# Substitutions in a minibinder for an L,D-transpeptidase

The target is an L,D-transpeptidase from Alphaproteobacteria.

Target sequence: MPRRMIVIAAVAAWLGGLASAQADVVVTVDKSAQRLSVAVDGFTRYRWPVSTARRGYRTPNGSYRPQWLARKWFSTIYDGSPMPYSIFFNGGYAIHGSYEISRLGRPASHGCIRLHPANAAVLFALVQANMQDTQIIVTGDRPPAPARVRGEAKQSRGEGRRPRGFQDIF

Starting binder sequence: MEEFKRIVRSPVRRGALADFEQALRDGEVYFPFLPNGGRPSPADREQMLAAVREVRREAEEAAQ

This is the structural model for those sequences.
């Protein structure tokens, strides 16, 4: 009877349901982890890689609400790149899809929060259905860039690769 | 409509008013202060387009 006890414990989650009777969507963007989490009715449903602002730009921390949604949009300020499934939450800052998939999981944007387009589509539909009950939290700090040896001499460049001995054109 | 006017008049929107006007015409934008999944009705869209055009005229005059 443990499975039916678990179903009754899921009915006992009516008490937990009191806490989750508040239908809400909470989107948490963790800049330190470069991850976005989606909680629905108090339960985490998704955790996705994102890309937030790179060095020199900002994705401002705070608690926000969706301001407006655009199924199709293009970045008019920077490079005209497509921003499918845009959720604008603070002026020009948005969560949106990006076709630069290989850059997700590390800071690479001019300030917006980039998602895989499939994940952006899921989030867009969820937020559109719950616009008045969606909270967007941006937290954490941009992780440091991978170490770069700026003072590394260029002459050692030719030997930076393991087979650079065979590239001895100096 | 005041929430919409705040969006249109924000400094970040000024550089994209033509694109915003087109997105509004194409039915590709949604707003939390509207019912029905935030979809503008035909009357809402007409009022919003008029507001966008007014702000564009103001911006063009200020650039003179």
């Amino acid at each position: 009877m443990p499975r039916r006890m678990i179903v009754i414990a899921a009915v006992a989650a009516w008490l937990g349901g009191l806490a989750s009777a508040q239908a809400d969507v909470v989107v948490t963007v963790d800049k330190s982890a470069q991850r976005l989490s989606v909680a629905v009715d108090g339960f985490t449903r998704y955790r996705w890689p994102v890309s937030t602002a790179r060095r020199g730009y900002r994705t401002p921390n705070g608690s926000y609400r969706p301001q407006w949604l655009a199924r199709k949009w293009f970045s008019t300020i920077y490079d005209g790149s497509p921003m499918p499934y845009s959720i604008f939450f603070n002026g020009g800052y948005a969560i949106h899809g990006s076709y630069e998939i290989s850059r997700l999981g590390r800071p690479a944007s001019h300030g917006c929060i980039r998602l895989h387009p499939a994940n952006a589509a899921v989030l867009f539909a969820l937020v559109q259905a719950n616009m008045q009950d969606t909270q967007i939290i941006v937290t954490g700090d941009r992780p440091p860039a991978p170490a770069r040896v700026r003072g590394e001499a260029k002459q050692s460049r030719g030997e930076g690769r393991r087979p650079r001995g065979f590239q001895d054109i100096f | 409509m005041e929430e919409f006017k705040r969006i249109v008049r924000s400094p970040v929107r000024r550089g994209a008013l033509a694109d915003f006007e087109q997105a509004l015409r194409d039915g590709e934008v949604y707003f939390p202060f509207l019912p029905n999944g935030g979809r503008p009705s035909p009357a809402d869209r007409e009022q919003m387009l008029a507001a966008v055009r007014e702000v564009r005229r103001e911006a063009e005059e200020a650039a003179q």

Every structure and binding outcome here comes from computation, with nothing measured experimentally.

## Step 1

Q: Binder loop residue Y30 forms a backbone hydrogen bond with target L69 and rests against L69, F124 and Q128. What does Y30H do?

A: Predicted binding is greatly reduced, and the variant cannot be placed reliably on the target. Histidine is smaller and more polar, so it probably covers this largely hydrophobic patch poorly.

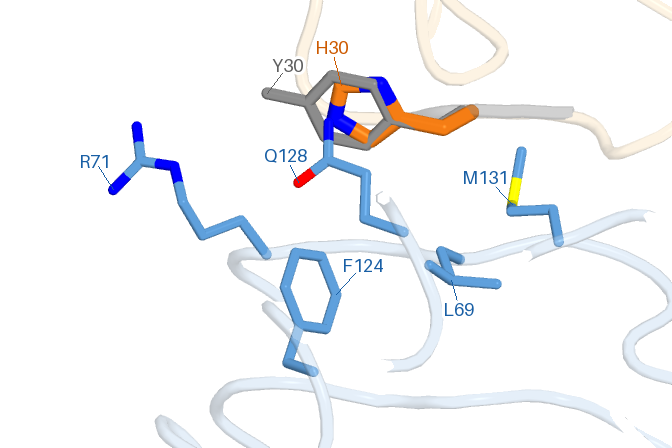
Y30H beside target L69, F124 and Q128, with the old side chain gray, the new one orange and target residues blue. Only one of the repeated predictions is pictured each time, with dashes for its possible hydrogen bonds; the description keeps to bonds found in a majority of the models.

## Step 2

Q: V12, in the binder's second helix, lies against target G92. How does V12I fare?

A: Predicted binding is essentially unchanged, so valine stays. Isoleucine only grazes target I77, and its extra carbon apparently finds little to fill.

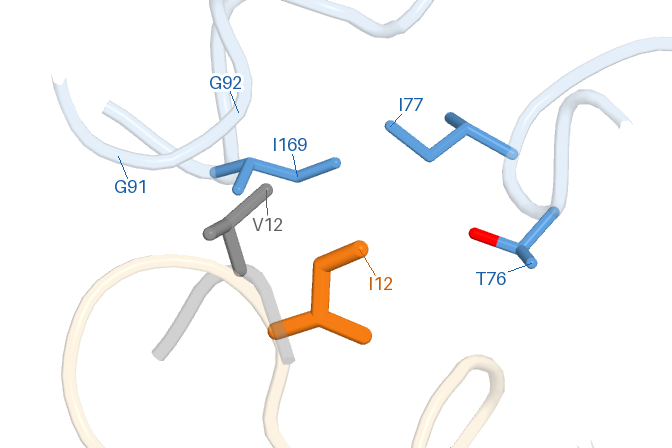
V12I with target I77, G91 and G92.

## Step 3

Q: Binder F31 contacts target W68, while P32 touches Q67 and M131 and hydrogen-bonds through its backbone to Q132. What follows from F31L/P32E?

A: The pair scores far below the starting design and yields no dependable binding arrangement. Removing an aromatic ring or placing a charge near M131 could be responsible; this step cannot separate them.

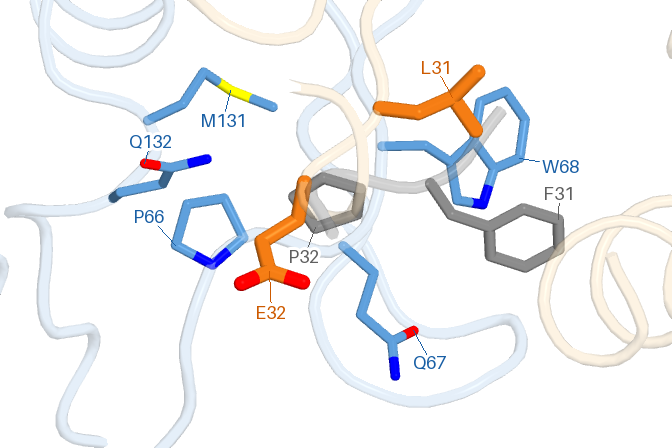
F31L/P32E with target Q67, W68, M131 and Q132.

## Step 4

Q: Binder loop residue F33 makes only glancing contact with target Q132. What is the effect of F33N?

A: The variant is predicted to bind more weakly. Asparagine brushes Q132 much as phenylalanine does, so the contacts do not explain the loss.

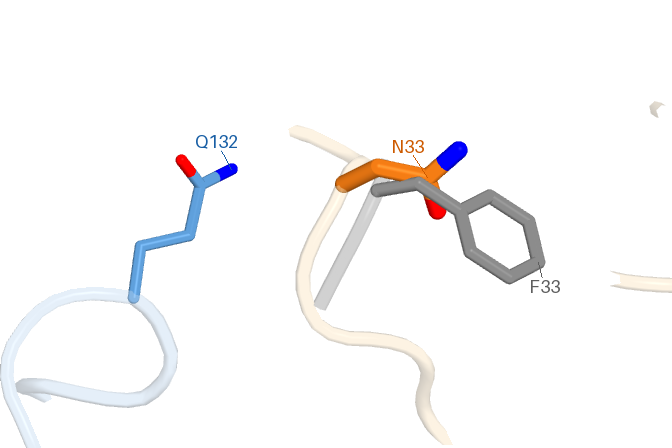
F33N near target Q132.

## Step 5

Q: Binder P32 sits against target Q67 and M131, with a backbone hydrogen bond to Q132. What happens with P32N?

A: It scores about level with the starting design and is not kept. Asparagine retains those contacts and adds hydrogen bonds to the backbone of target P66 and Q67, while binder E28 loses touch with target K72. The new bonds may merely offset the loss of proline's rigidity.

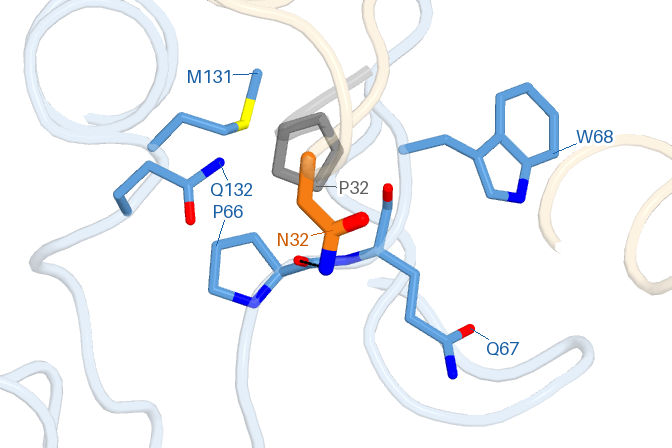
P32N with target P66, Q67, M131 and Q132.

## Step 6

Q: Binder loop residue R39 has no persistent contact with the target. Does R39N change anything?

A: The predicted effect is neutral, and arginine stays. Asparagine does not engage the target either, which suggests that this position contributes little.

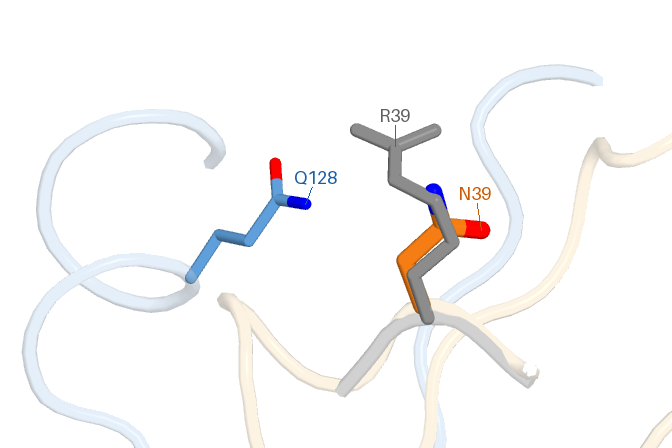
R39N with target Q128.

## Step 7

Q: Binder Y30 pairs its backbone with target L69 and also contacts F124 and Q128. What comes of Y30P?

A: It is predicted to destabilize the complex severely, and the binder's placement becomes uncertain. Proline lacks both the aromatic ring and the backbone NH used in strand pairing, so it probably gives up packing and hydrogen bonding together.

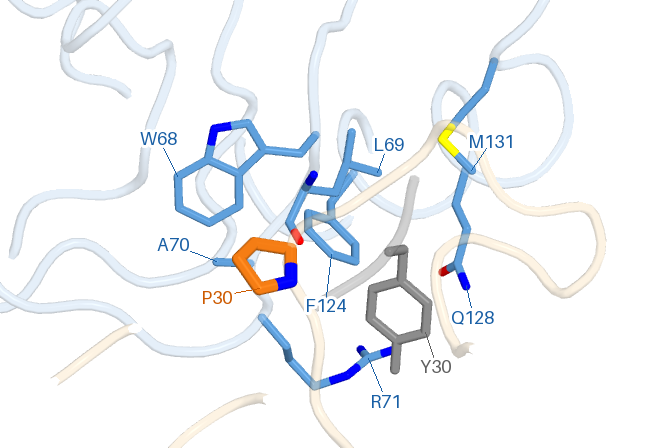
Y30P laid onto the earlier design's pose, with target L69, F124 and Q128.

## Step 8

Q: A23, in the binder's third helix, touches target W73. How does A23G compare?

A: Predicted binding stays about the same, and alanine is retained. Glycine no longer reaches W73, and binder E28 loses its contact with target K72. Neither contact appears essential.

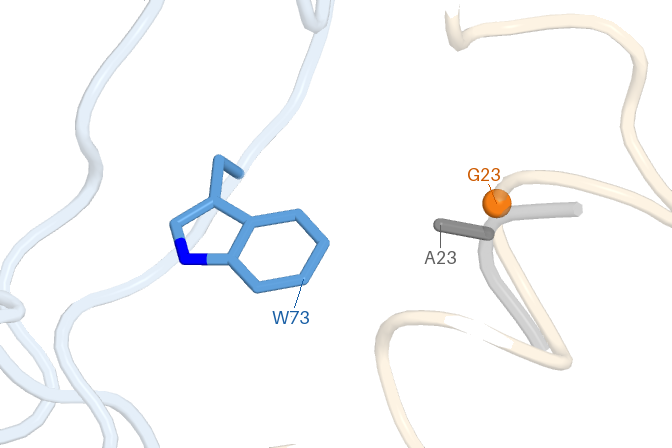
A23G beside target W73.

## Step 9

Q: Binder P32 meets target Q67, M131 and Q132. What does P32L do here?

A: It scores roughly even with the starting design and is set aside. Leucine keeps these partners, reaches target R65 and forms a backbone hydrogen bond with Q67. Elsewhere, binder D19 gains contact with target W73, while binder E28 parts from target K72. The gains and losses seem to balance.

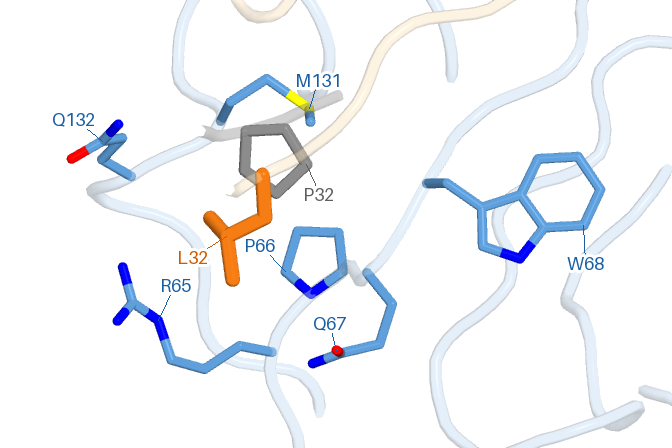
P32L with target R65, Q67, M131 and Q132.

## Step 10

Q: Binder loop residue G37 hydrogen-bonds through its backbone to target Q128. What is the result of G37R?

A: The variant is predicted to bind more tightly and becomes the best design so far. Arginine preserves the hydrogen bond and lies against Q128 and A129 on the target's helix, although binder A16 loses contact with target T76. The long side chain probably helps by covering surface that glycine leaves bare.

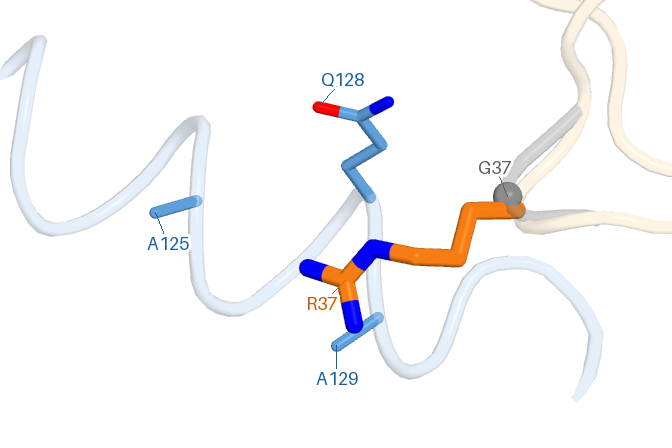
G37R with target A125, Q128 and A129.

## Step 11

Q: Binder Y30 now hydrogen-bonds to target R71 besides contacting L69, F124 and Q128, and binder F33 skims target Q132. How does Y30V/F33D fare?

A: Predicted binding falls sharply relative to the best design so far, with no trustworthy model of the complex. Valine is probably too short to replace tyrosine's ring. However, earlier substitutions at both positions were unfavorable, so either could contribute.

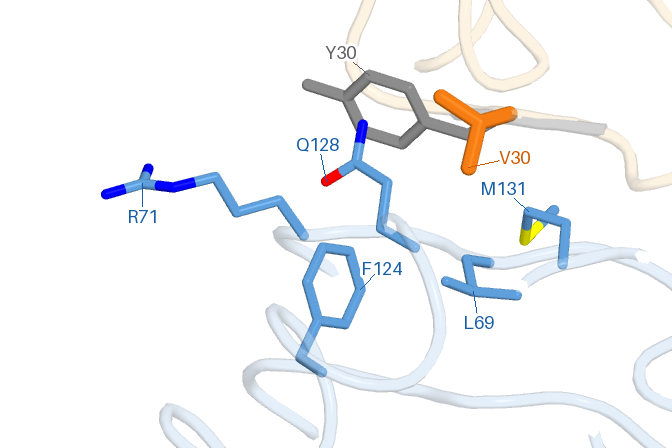
Y30V with target L69, R71, F124 and Q128.

## Step 12

Q: D19, in the binder's third helix, touches target W73, and binder F31 leans on target W68. What does D19E/F31Y do?

A: The predicted effect is strongly negative. E19 contacts target T76 instead, as does binder A16. Y31 leaves W68 and only grazes target Q67 and M131, while binder V29 loses target A70. The added hydroxyl may fit poorly beside W68, though neither substitution is tested alone.

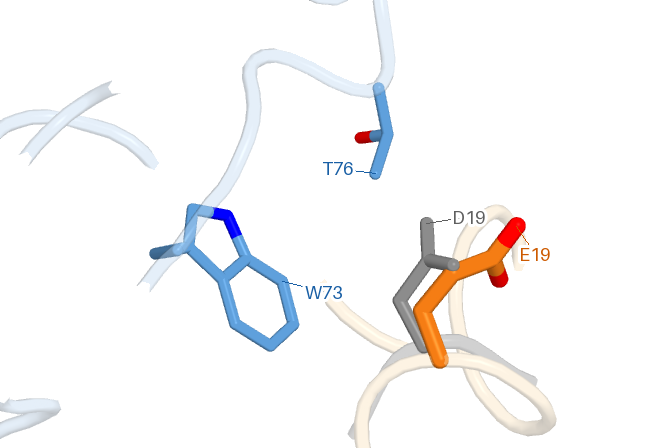
D19E with target W73 and T76.

## Step 13

Q: R14, in the binder's second helix, makes no lasting target contact, while binder D19 touches target W73. What happens with R14L/D19P?

A: Predicted binding is improved, and both substitutions join G37R in the best design so far. L14 stays clear of the target, while P19 and binder A16 now contact target T76. Proline may steady the start of the third helix, or leucine may help the binder's own fold; the credit cannot be assigned to either.

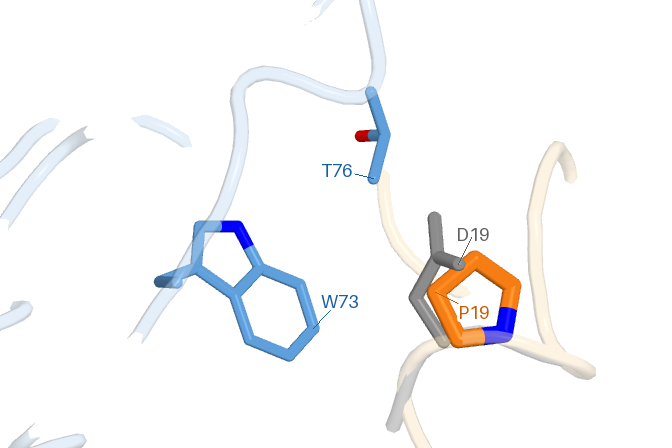
D19P with target W73 and T76.

## Step 14

Q: Binder F31 rests against target W68. What does F31L do on its own?

A: It scores far below the best design so far. Leucine still touches W68, but binder V29 loses contact with target A70, as it did in step 12. Hydrophobicity alone seems insufficient: phenylalanine's flat ring may both fit the tryptophan and hold the neighboring backbone in place.

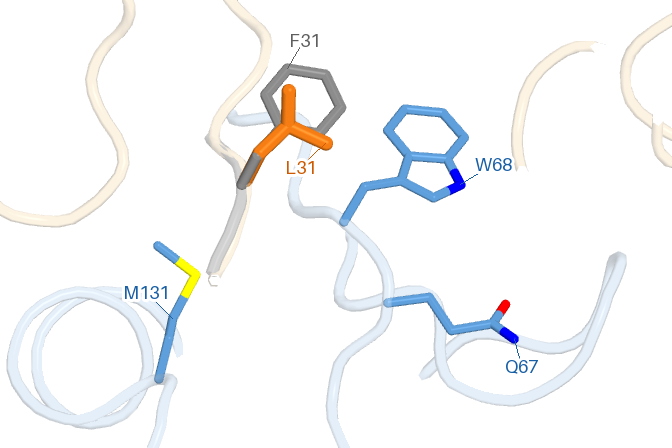
F31L with target Q67, W68 and M131, the old binder laid onto the new pose.

## Step 15

Q: Binder F31 has target W68 as its partner. How does F31R compare?

A: The variant is predicted to bind much more weakly, and no convincing docked arrangement emerges. Arginine can stack on tryptophan, but a flexible, charged side chain apparently cannot stand in for this nonpolar ring.

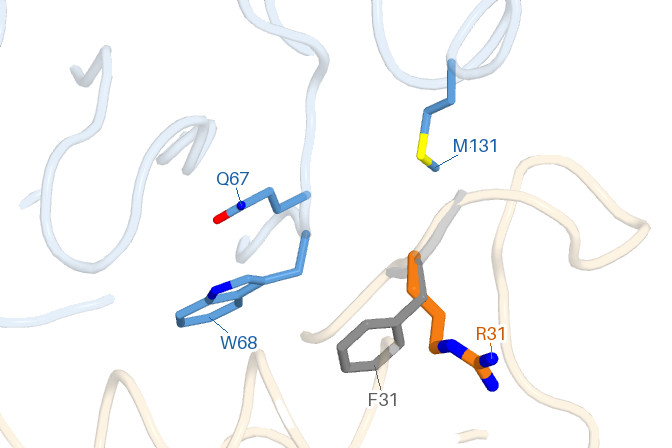
F31R with target Q67, W68 and M131.

## Step 16

Q: Binder S10, in the loop after the first helix, does not consistently touch the target. What is the effect of S10Q?

A: It is predicted to stabilize the complex and is carried into the best design so far. Glutamine hydrogen-bonds to target Q67, probably because its longer side chain spans a gap that serine cannot.

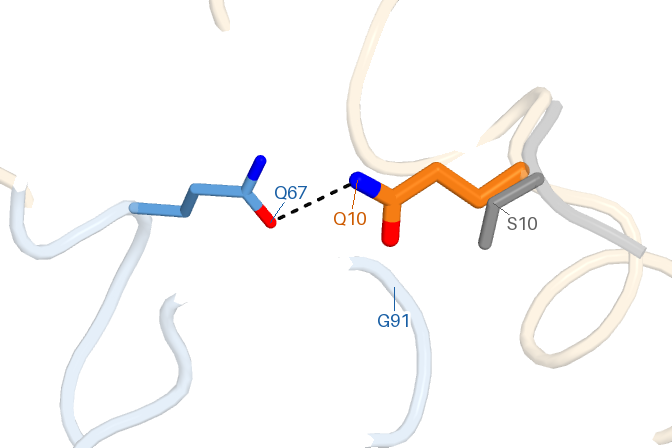
S10Q with target Q67 and G91.

## Step 17

Q: Binder P32 still contacts target Q67, M131 and Q132. What does P32L do in the present background?

A: Predicted binding is greatly reduced, unlike in step 9. Leucine again reaches target R65 and pairs with the Q67 backbone, but the hydrogen bond to Q132 disappears. Binder Q10 also loses its bond to Q67, and binder V12 loses contact with target G91. A bulkier residue here seems to disturb contacts that the improved design has acquired.

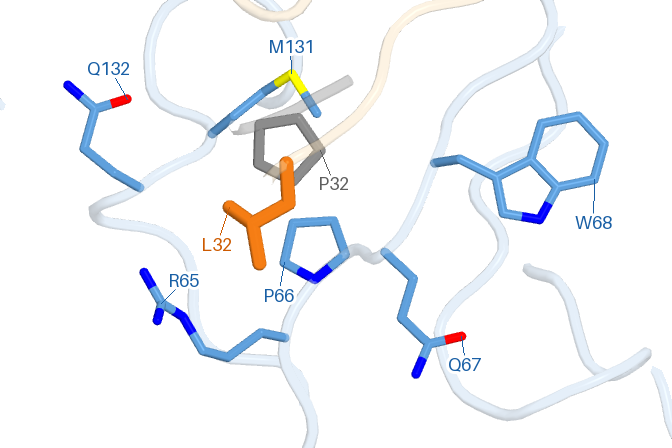
P32L with target R65, Q67, M131 and Q132.

## Step 18

Q: I7, in the binder's first helix, lies against target W68. What follows from I7E?

A: The predicted effect is large and negative. Glutamate only brushes target Q67 and W68, and binder Q10 loses its hydrogen bond to Q67; a new contact between binder E28 and target K72 does not compensate. A carboxylate is probably a poor cover for the tryptophan's nonpolar face.

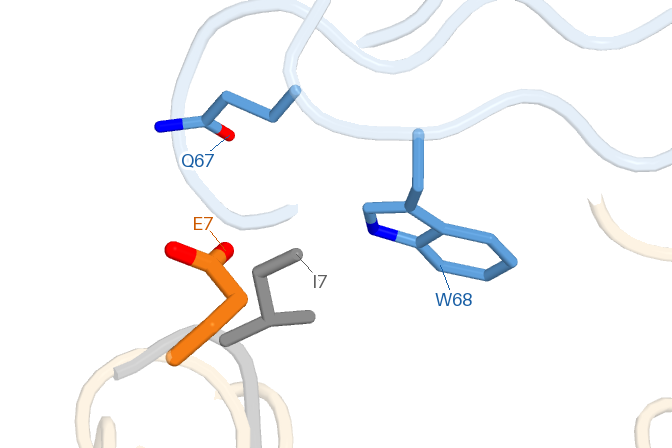
I7E with target Q67 and W68.

## Step 19

Q: Binder P32 touches target Q67 and M131 and hydrogen-bonds to Q132. How does P32M fare?

A: It scores below the best design so far. Methionine keeps those contacts, reaches target R65 and pairs with the Q67 backbone, but binder V12 again loses target G91. The bonds from binder Q10 to Q67 and from position 32 to Q132 survive, which may explain why the loss is smaller than in step 17.

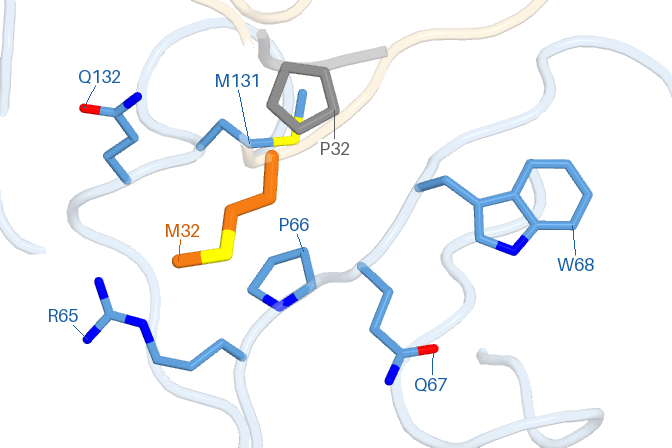
P32M with target R65, Q67, M131 and Q132.

## The best design and what the target favors

The best design overall carries S10Q/R14L/D19P/G37R. It is predicted to bind much more tightly than the starting design, with a confidently modelled interface.

Final binder sequence: MEEFKRIVRQPVRLGALAPFEQALRDGEVYFPFLPNRGRPSPADREQMLAAVREVRREAEEAAQ

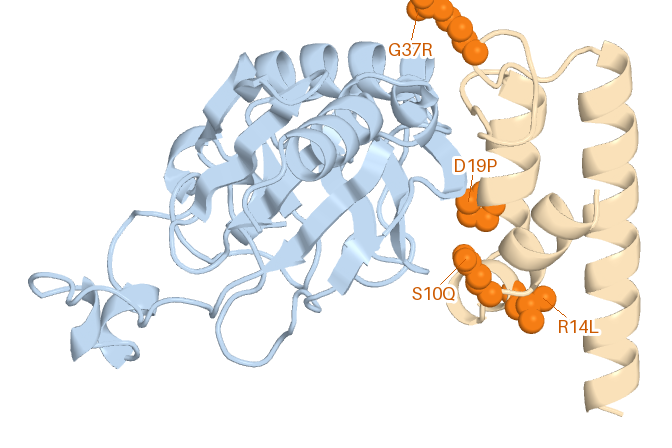
The final complex, with the target pale blue, the binder pale orange and side chains that differ from the start as orange spheres.

The predictions favor a binder that runs alongside the target's Q67–A70 strand and surrounds W68. Binder E28 and Y30 make backbone hydrogen bonds with target R71 and L69, and E28 also forms a salt bridge with R71. Binder I7, R13, F20, V29 and F31 enclose W68. Among the residues tried, the models prefer nonpolar isoleucine at 7, phenylalanine at 31, and tyrosine at 30, where the ring reaches target L69, F124 and Q128.

Around this core, the predictions favor long side chains that reach unused surface: glutamine at 10 to hydrogen-bond with target Q67, and arginine at 37 to cover Q128 and A129. L14 and P19 are supported only as a pair. Compact proline suits position 32 once the other gains are in place, and phenylalanine is preferred to asparagine at 33 despite its slight contact. Positions 12, 23 and 39 tolerate the substitutions tried.

The predictions argue against shrinking Y30, replacing F31 even with a similar residue, putting a charge at 7 or 31 beside target W68, and adding bulk at 32 in the improved design.